# Tuning an antibody against an Ead/Ea22-like family protein

The starting design was an antibody Fv modelled against a mostly helical patch of an Ead/Ea22-like family protein. All structures and outcomes here came from computation, so each rise or fall is a prediction that no experiment has checked.

Target sequence: MKKFKGTPGPWSGKDVRICRQDRAGLQLGFIMTNDENRVAECEANAHLIAAAPDLLEALQLAEKAMSEGRNVTYPEWYGVINKARAAISKALGEE

Starting design: VH: QVQLQESGPGLVKPSQTLSLTCSFSGFSLSDILEGVGWIRQPSGKGLEWLAHIFGNDETIYNPSLKSRLTISKDTSKNQVSLKITSVTAADTAVYFCAHYVLLLLAFAYWGQGTLVTVSS VL: DIQMTQSTSSLSASVGDRVTITCRASQSIDKFLNWYQQKPGKAVKLLIYYASYLQSGVPSRFSGSGSGTDYTLTISSLQQEDFATYFCQQESPSSSTFGQGTKLEIK

Predicted complex (target, then binder):
Amino acid sequence: MKKFKGTPGPWSGKDVRICRQDRAGLQLGFIMTNDENRVAECEANAHLIAAAPDLLEALQLAEKAMSEGRNVTYPEWYGVINKARAAISKALGEE
Amino acid sequence: QVQLQESGPGLVKPSQTLSLTCSFSGFSLSDILEGVGWIRQPSGKGLEWLAHIFGNDETIYNPSLKSRLTISKDTSKNQVSLKITSVTAADTAVYFCAHYVLLLLAFAYWGQGTLVTVSS
Amino acid sequence: DIQMTQSTSSLSASVGDRVTITCRASQSIDKFLNWYQQKPGKAVKLLIYYASYLQSGVPSRFSGSGSGTDYTLTISSLQQEDFATYFCQQESPSSSTFGQGTKLEIK
């Protein structure tokens, strides 16, 4: 896999903040609105952004499996699907 | 338009080998994305998974029955076969084949089932 | 080996009722849980996969939820055609296990 040069995961998105899950003082971003009618939209955006490292990893694993083709076993595909579903669930705020 | 149909002997004597065939249409067993599984249901009881086979010939068996089961495919005929050796009355059940979709990790479409009775 | 338990074997309800069927795994299964409907004389039908995803062609009154060990199937407004037996099923790389089933009977 190509090396990710950014802040390593896992990340956590909570409400309108995005921070590193390991409890460091690092705040990665802040999604804000002065419009009370758009708070839910901002929360959804925070979930998506917080899932970025998980989505990247899942996509890289899926690309590798597709490249290996017939050599990928059922347990390996199960793992790829598990990572993809978990990343999507996090991105959609369903955890 | 996925369709599956089970066929089997109806009646089998104890200690013999039970052979079942699943004929299917609407998908191909050519790679790991598609599979066929076998599930059985004794009268008035729940469902028991038996085995999967995938288009890349990978197979998975229920560990409690593995020594008695053989699953195989004939891709040119769109058929999957299951053999169960040394049958007893406990093997009396309705036998289903079902289309296993890898990307769903589920049995997406099932046949109607075929009854097999093990009796003297 | 993972055991799937449907604590209710039979449930009676009326058309229009909201019905919830539960399924418990002996250990966490990461939402790899499917729901199936079985009617007498008919092929078994997949309703829900991955705990909450609705299979194509399944009416929207069906929904699934849950995580970890506890999962539910909900029918928001029971219809005459919904009386059947409902099975949950976990999927793992080495095995597949069904719950005992819940028979839904219409009063």
């Amino acid at each position: 896999m190509k090396k990710f040069k950014g802040t390593p995961g896992p990340w956590s998105g909570k409400d309108v903040r995005i921070c590193r899950q390991d409890r460091a003082g690092l705040q990665l971003g802040f999604i804000m609105t002065n419009d009370e009618n758009r708070v839910a939209e901002c929360e959804a955006n925070a979930h998506l952004i917080a899932a970025a490292p998980d989505l990247l990893e899942a996509l890289q694993l899926a690309e590798k499996a597709m490249s290996e083709g017939r050599n990928v076993t059922y347990p390996e595909w199960y793992g790829v699907i598990n990572k993809a579903r978990a990343a999507i669930s996090k991105a959609l705020g369903e955890e | 338009q996925v369709q599956l149909q089970e066929s089997g002997p109806g009646l089998v004597k104890p200690s013999q080998t039970l052979s079942l065939t699943c004929s299917f249409s609407g998908f191909s067993l050519s790679d790991i994305l598609e599979g066929v599984g076998w599930i059985r249901q004794p009268s008035g009881k729940g469902l028991e998974w038996l085995a999967h086979i995938f288009g890349n010939d990978e197979t998975i068996y229920n560990p409690s029955l593995k020594s008695r089961l053989t699953i195989s495919k004939d891709t040119s005929k769109n058929q999957v076969s299951l053999k169960i050796t040394s049958v007893t009355a406990a093997d009396t059940a309705v036998y289903f084949c079902a289309h296993y979709v890898l990307l769903l990790l589920a049995f997406a479409y099932w046949g109607q089932g075929t009854l097999v009775t093990v009796s003297s | 080996d993972i055991q799937m338990t449907q604590s209710t074997s039979s449930l009676s309800a009326s058309v229009g009722d909201r019905v919830t069927i539960t399924c418990r795994a002996s250990q966490s299964i990461d939402k790899f849980l499917n729901w199936y409907q079985q009617k007498p004389g008919k092929a078994v039908k997949l309703l829900i996969y991955y705990a909450s995803y609705l299979q194509s062609g399944v009416p929207s009154r069906f929904s699934g939820s849950g995580s970890g060990t506890d999962y539910t199937l909900t029918i928001s407004s029971l219809q005459q055609e919904d009386f059947a037996t409902y099975f949950c099923q976990q999927e793992s790389p080495s095995s597949s296990t069904f719950g005992q089933g819940t028979k839904l009977e219409i009063k």

Residues are numbered sequentially along each chain, not by an antibody scheme. The target's Y74 sat at the centre of the interface, surrounded by heavy-chain I32, F54, E58, I60, Y100, L102 and L105. Heavy-chain Y100 and light-chain E91 hydrogen-bonded to it, and heavy-chain E58 bonded to its backbone.

Further along the helix, the target's Y78 lay against heavy-chain L105 and light-chain F32 and P93. The target's R85 rested on light-chain F32 and Y50 and hydrogen-bonded to the backbone of heavy-chain L103 and L104. Each variant was made from the best design so far, the working design, and compared with it.

## Heavy-chain F54T and light-chain Y50L

Predicted affinity fell with heavy-chain F54T and light-chain Y50L. The original rings had packed against the target's Y74 and R85, respectively. Losing aromatic surface may have hurt, but the variant could not be placed reliably, and neither substitution could be blamed alone.

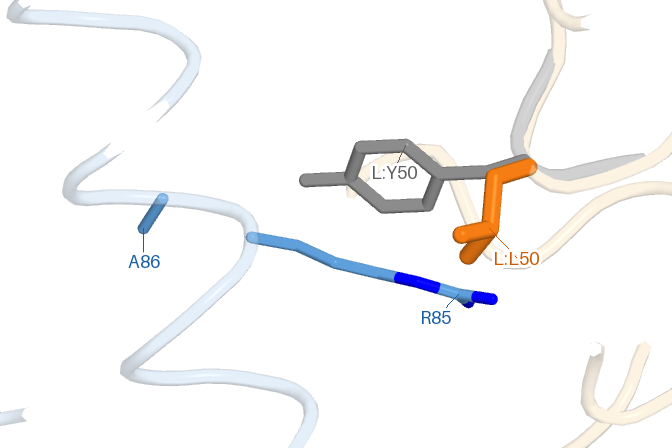
Light-chain Y50L laid onto the earlier pose, with the old side chain gray, the new one orange and target R85 and A86 blue. Each close-up shows one of several predicted models, with close polar atoms joined by dashes; a bond that most other predictions lack is treated as absent in the text.

## Heavy-chain I32Y

Heavy-chain I32Y lowered predicted affinity. This CDR-H1 isoleucine had nestled against the target's T73, Y74 and W77. A tyrosine may have been too bulky there, though its modelled position was too uncertain to confirm that.

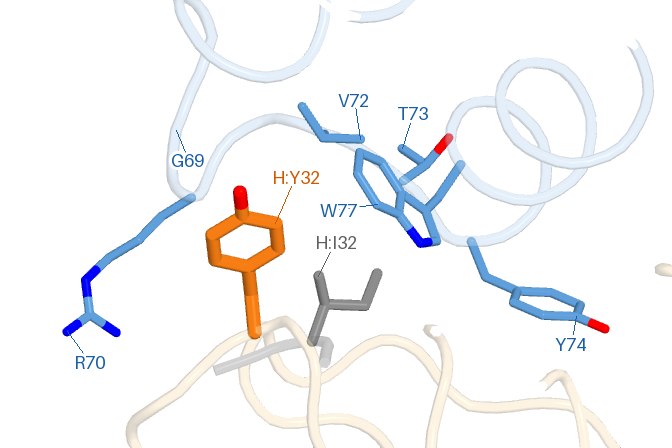
Heavy-chain I32Y near target R70, T73, Y74 and W77.

## Light-chain Y50F

With light-chain Y50F, predicted affinity held steady, and the substitution was not kept. Both rings lay against the target's R85, which suggests that the tyrosine hydroxyl added little.

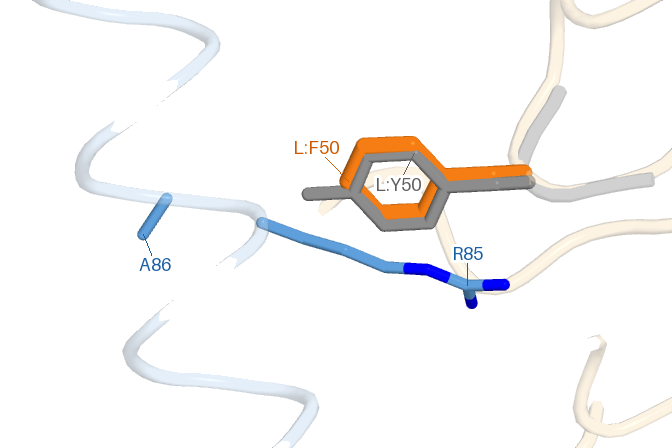
Light-chain Y50F beside target R85 and A86.

## Heavy-chain L103G and light-chain Y49K

Pairing heavy-chain L103G with light-chain Y49K brought predicted affinity down. The leucine had covered the target's I81 while its backbone bonded to R85, a residue the framework tyrosine only grazed. No dependable structure emerged. Glycine may have loosened CDR-H3, or the lysine may have put unwelcome positive charge near the target's R85.

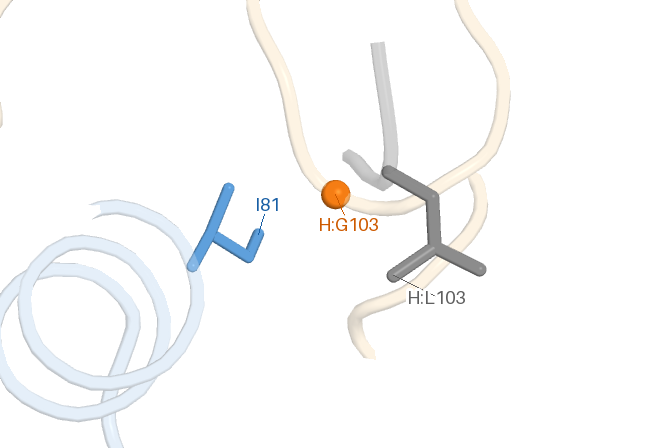
Heavy-chain L103G laid onto the earlier pose, beside target I81.

## Light-chain S92N

Light-chain S92N left predicted affinity about where it was, so the serine stayed. Both small polar residues merely brushed the target's Y74 and Y78, consistent with a minor role for this CDR-L3 side chain.

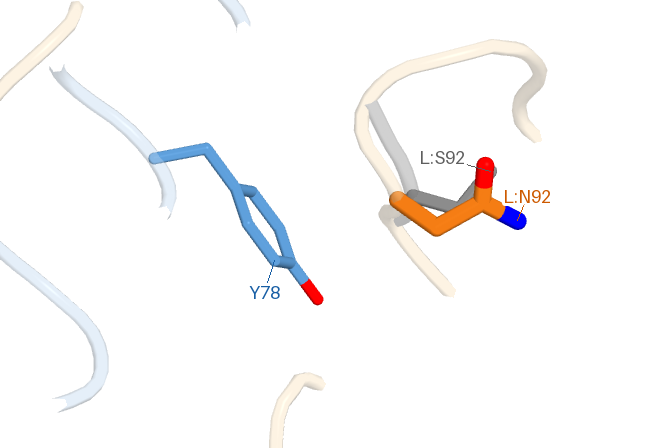
Light-chain S92N next to target Y78.

## Heavy-chain F54I and L103A

Heavy-chain F54I and L103A together reduced predicted affinity. One removed a ring from beside the target's Y74, and the other shortened the side chain that had reached its I81. Lost hydrophobic packing was a plausible cause, but the new contacts were uncertain and the two effects could not be separated.

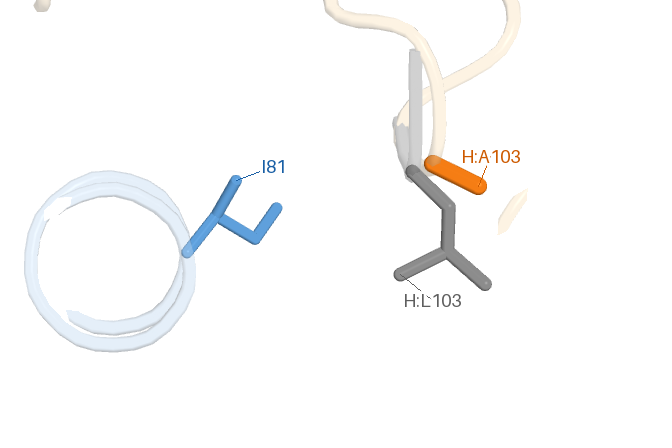
Heavy-chain L103A superimposed on the earlier pose, with target I81.

## Light-chain F32H

Predicted affinity rose with light-chain F32H. The phenylalanine had packed against the target's Y78, N82 and R85. Histidine kept the first two contacts, gave up the third and added a hydrogen bond to N82. A ring with polar nitrogens probably suited that amide better than a purely hydrophobic one, and this variant became the working design.

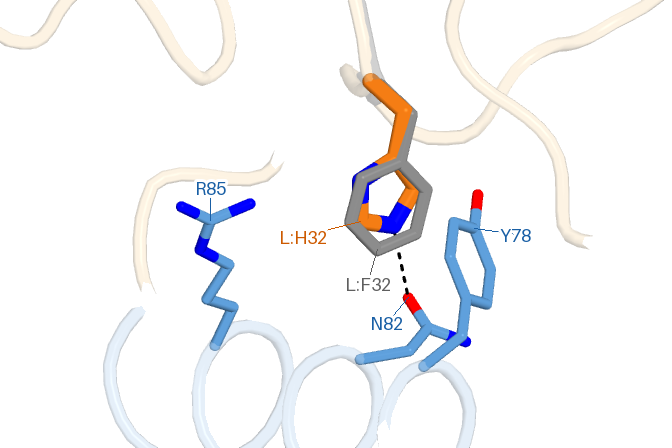
Light-chain F32H among target Y78, N82 and R85.

## Heavy-chain F54L and E58I

Combining heavy-chain F54L and E58I made predicted affinity fall sharply. Both CDR-H2 residues had pressed on the target's Y74, and the glutamate had also touched T73 and bonded to the Y74 backbone. The variant had no trustworthy pose, but an isoleucine side chain cannot make that bond, which may have compounded the loss of the ring.

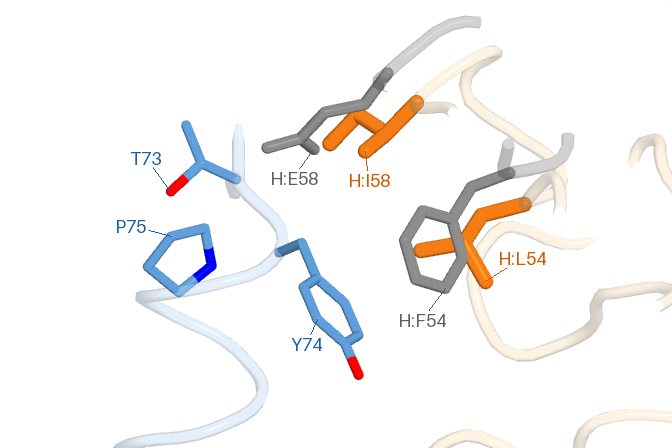
Heavy-chain F54L and E58I with target T73, Y74 and P75.

## Heavy-chain L102I and light-chain D30S

Heavy-chain L102I with light-chain D30S raised predicted affinity, and both were carried forward. The isoleucine kept the leucine's contacts with the target's Y74 and W77 but no longer reached I81. The aspartate had only skimmed the target's N82, and the serine made no consistent contact.

Nearby loops shifted too. Heavy-chain I32 left the target's Y74 and W77, heavy-chain L33 picked up W77, and the backbone of heavy-chain G55 bonded to the target's R70. The gain may have come from this resettling, though neither substitution was tested alone.

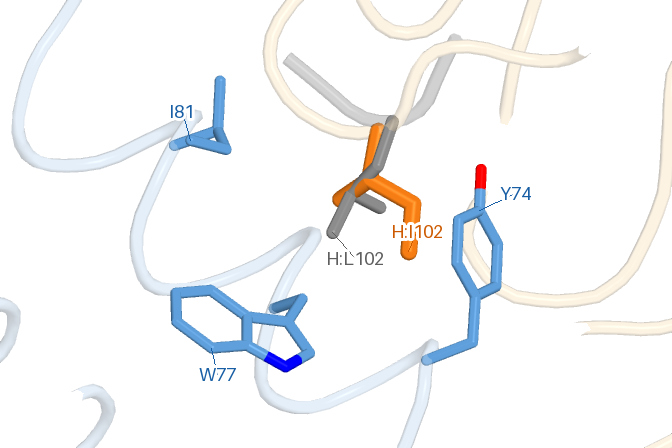
Heavy-chain L102I with target Y74, W77 and I81.

## Heavy-chain I32P and light-chain H32T

Predicted affinity climbed with heavy-chain I32P and light-chain H32T, and both joined the working design. The isoleucine had by then been lying against the target's G69 and R70, and proline kept the R70 contact. Threonine made only glancing contact with the target's Y78 and N82, giving up the histidine's hydrogen bond.

These contacts did not explain the gain. Proline may have stiffened CDR-H1 in a useful shape, but its contribution was not isolated.

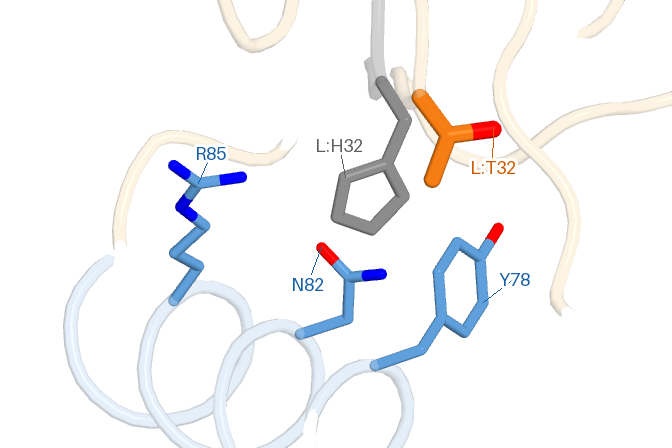
Light-chain H32T near target Y78, N82 and R85.

## Heavy-chain I102Q and L103W

Heavy-chain I102Q and L103W caused a steep fall in predicted affinity. Glutamine stayed against the target's W77 and gained a backbone hydrogen bond to it, but lost the isoleucine's packing on Y74. Tryptophan kept the backbone bond to the target's R85 and added contacts with W77 and I81. Elsewhere, heavy-chain N56 lost its bond to the backbone of the target's R70.

The added contacts apparently could not offset those losses, or the cost of a polar amide and a bulky ring in this hydrophobic patch.

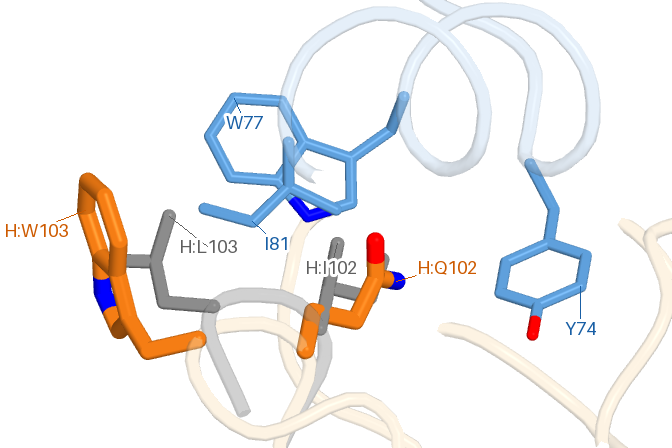
Heavy-chain I102Q and L103W beside target Y74, W77 and I81.

## Heavy-chain L105F

On its own, heavy-chain L105F cut predicted affinity severely. Like leucine, phenylalanine touched the target's Y74, Y78 and I81. Heavy-chain L103 even regained the target's I81, and light-chain T32 gained packing and a hydrogen bond with the target's Y78. The contacts therefore offered no explanation, although the larger, flatter side chain may have fitted poorly against the helix.

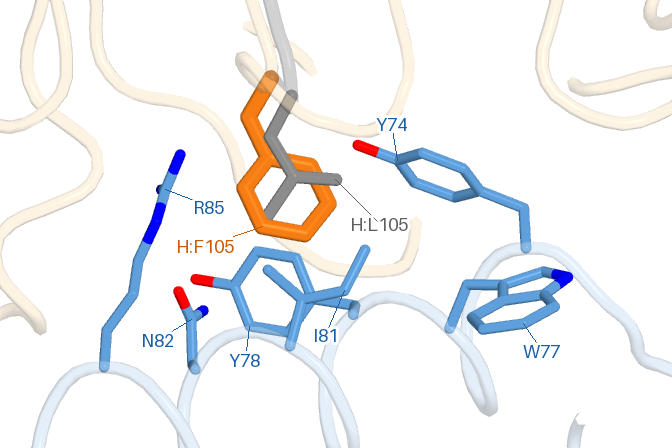
Heavy-chain L105F among target Y74, W77, Y78 and I81.

## Light-chain Y50A

Predicted affinity was essentially unchanged by light-chain Y50A, and the tyrosine was retained. Alanine still touched the target's R85. Heavy-chain L103 lost its backbone bond to that arginine, while light-chain T32 gained packing and a hydrogen bond with the target's Y78. These shifts may have cancelled out, and the ring itself appeared dispensable.

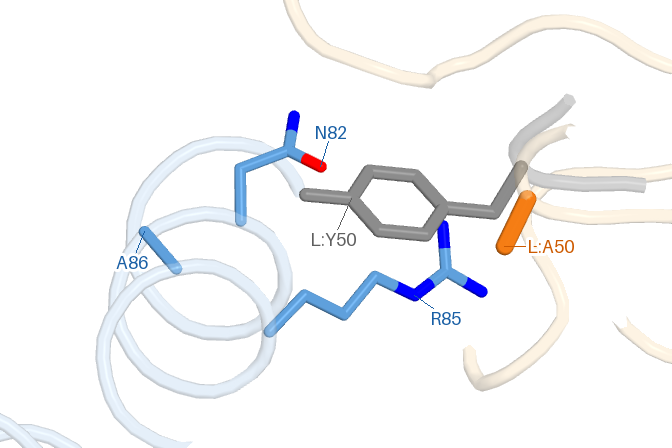
Light-chain Y50A with target N82, R85 and A86.

## Light-chain E91M and P93F

With light-chain E91M and P93F, predicted affinity dropped a long way. The glutamate had bonded to the target's Y74 through its side chain and to Y78 through its backbone, while the proline had sat against the target's P75 and Y78. The new arrangement could not be modelled with confidence. Methionine probably sacrificed the side-chain bond, and phenylalanine may have crowded the helix or reshaped CDR-L3.

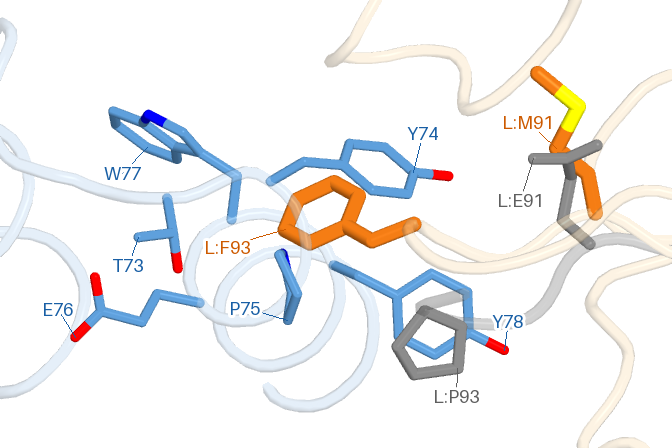
Light-chain E91M and P93F laid onto the earlier pose, near target Y74, P75 and Y78.

## Heavy-chain I102M and light-chain Q90V

Heavy-chain I102M plus light-chain Q90V lowered predicted affinity, leaving the working design as it was. Methionine met the target's Y74 and W77, as isoleucine had, and valine lost the glutamine's faint contact with the target's Y78. Such small differences left the cause unclear. Methionine's flexibility or weaker internal support for CDR-L3 could have contributed.

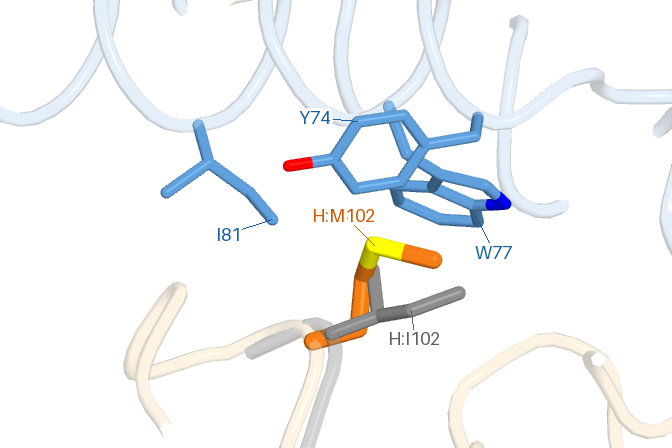
Heavy-chain I102M beside target Y74, W77 and I81.

## The final design

The best design carried heavy-chain I32P and L102I with light-chain D30S and F32T, the last reached by way of histidine. Its predicted affinity was far above that of the start, and its interface was modelled with moderate confidence.

Final design: VH: QVQLQESGPGLVKPSQTLSLTCSFSGFSLSDPLEGVGWIRQPSGKGLEWLAHIFGNDETIYNPSLKSRLTISKDTSKNQVSLKITSVTAADTAVYFCAHYVILLLAFAYWGQGTLVTVSS VL: DIQMTQSTSSLSASVGDRVTITCRASQSISKTLNWYQQKPGKAVKLLIYYASYLQSGVPSRFSGSGSGTDYTLTISSLQQEDFATYFCQQESPSSSTFGQGTKLEIK

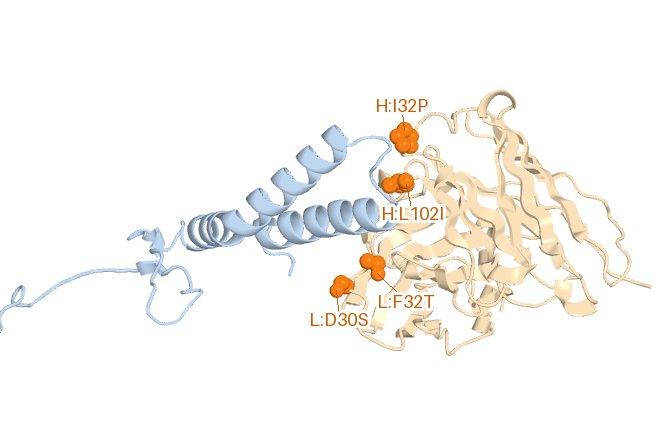
The whole final complex, with the target pale blue, the binder pale orange and side chains that differ from the start as orange spheres.

## What this target wants from a binder

The predictions favored a close-fitting hydrophobic pocket around the target's Y74, extending toward W77, Y78 and I81. The clearest preference was for leucine over phenylalanine at heavy-chain 105. Paired substitutions also pointed, less directly, to an aromatic ring at heavy-chain 54, a branched hydrophobic residue at heavy-chain 102 and leucine at heavy-chain 103. Heavy-chain I60 and Y100 lined the pocket but were never varied.

Hydrogen bonds framed that pocket in the favored model. Heavy-chain E58 and Y100 and light-chain E91 held the target's Y74, the CDR-H3 backbone held its R85, and CDR-H1 and CDR-H2 engaged its R70. Compact prolines sat at heavy-chain 32 and light-chain 93, and the better designs had a polar residue at light-chain 32. Light-chain 50 and 92 tolerated the single substitutions tried.

The predictions argued against bulky aromatics at heavy-chain 32 and 105. With less certainty, because the substitutions came in pairs, they also discouraged shrinking or enlarging heavy-chain L103, making heavy-chain 102 polar, enlarging light-chain P93, or trading heavy-chain E58 or light-chain E91 for a hydrophobic residue.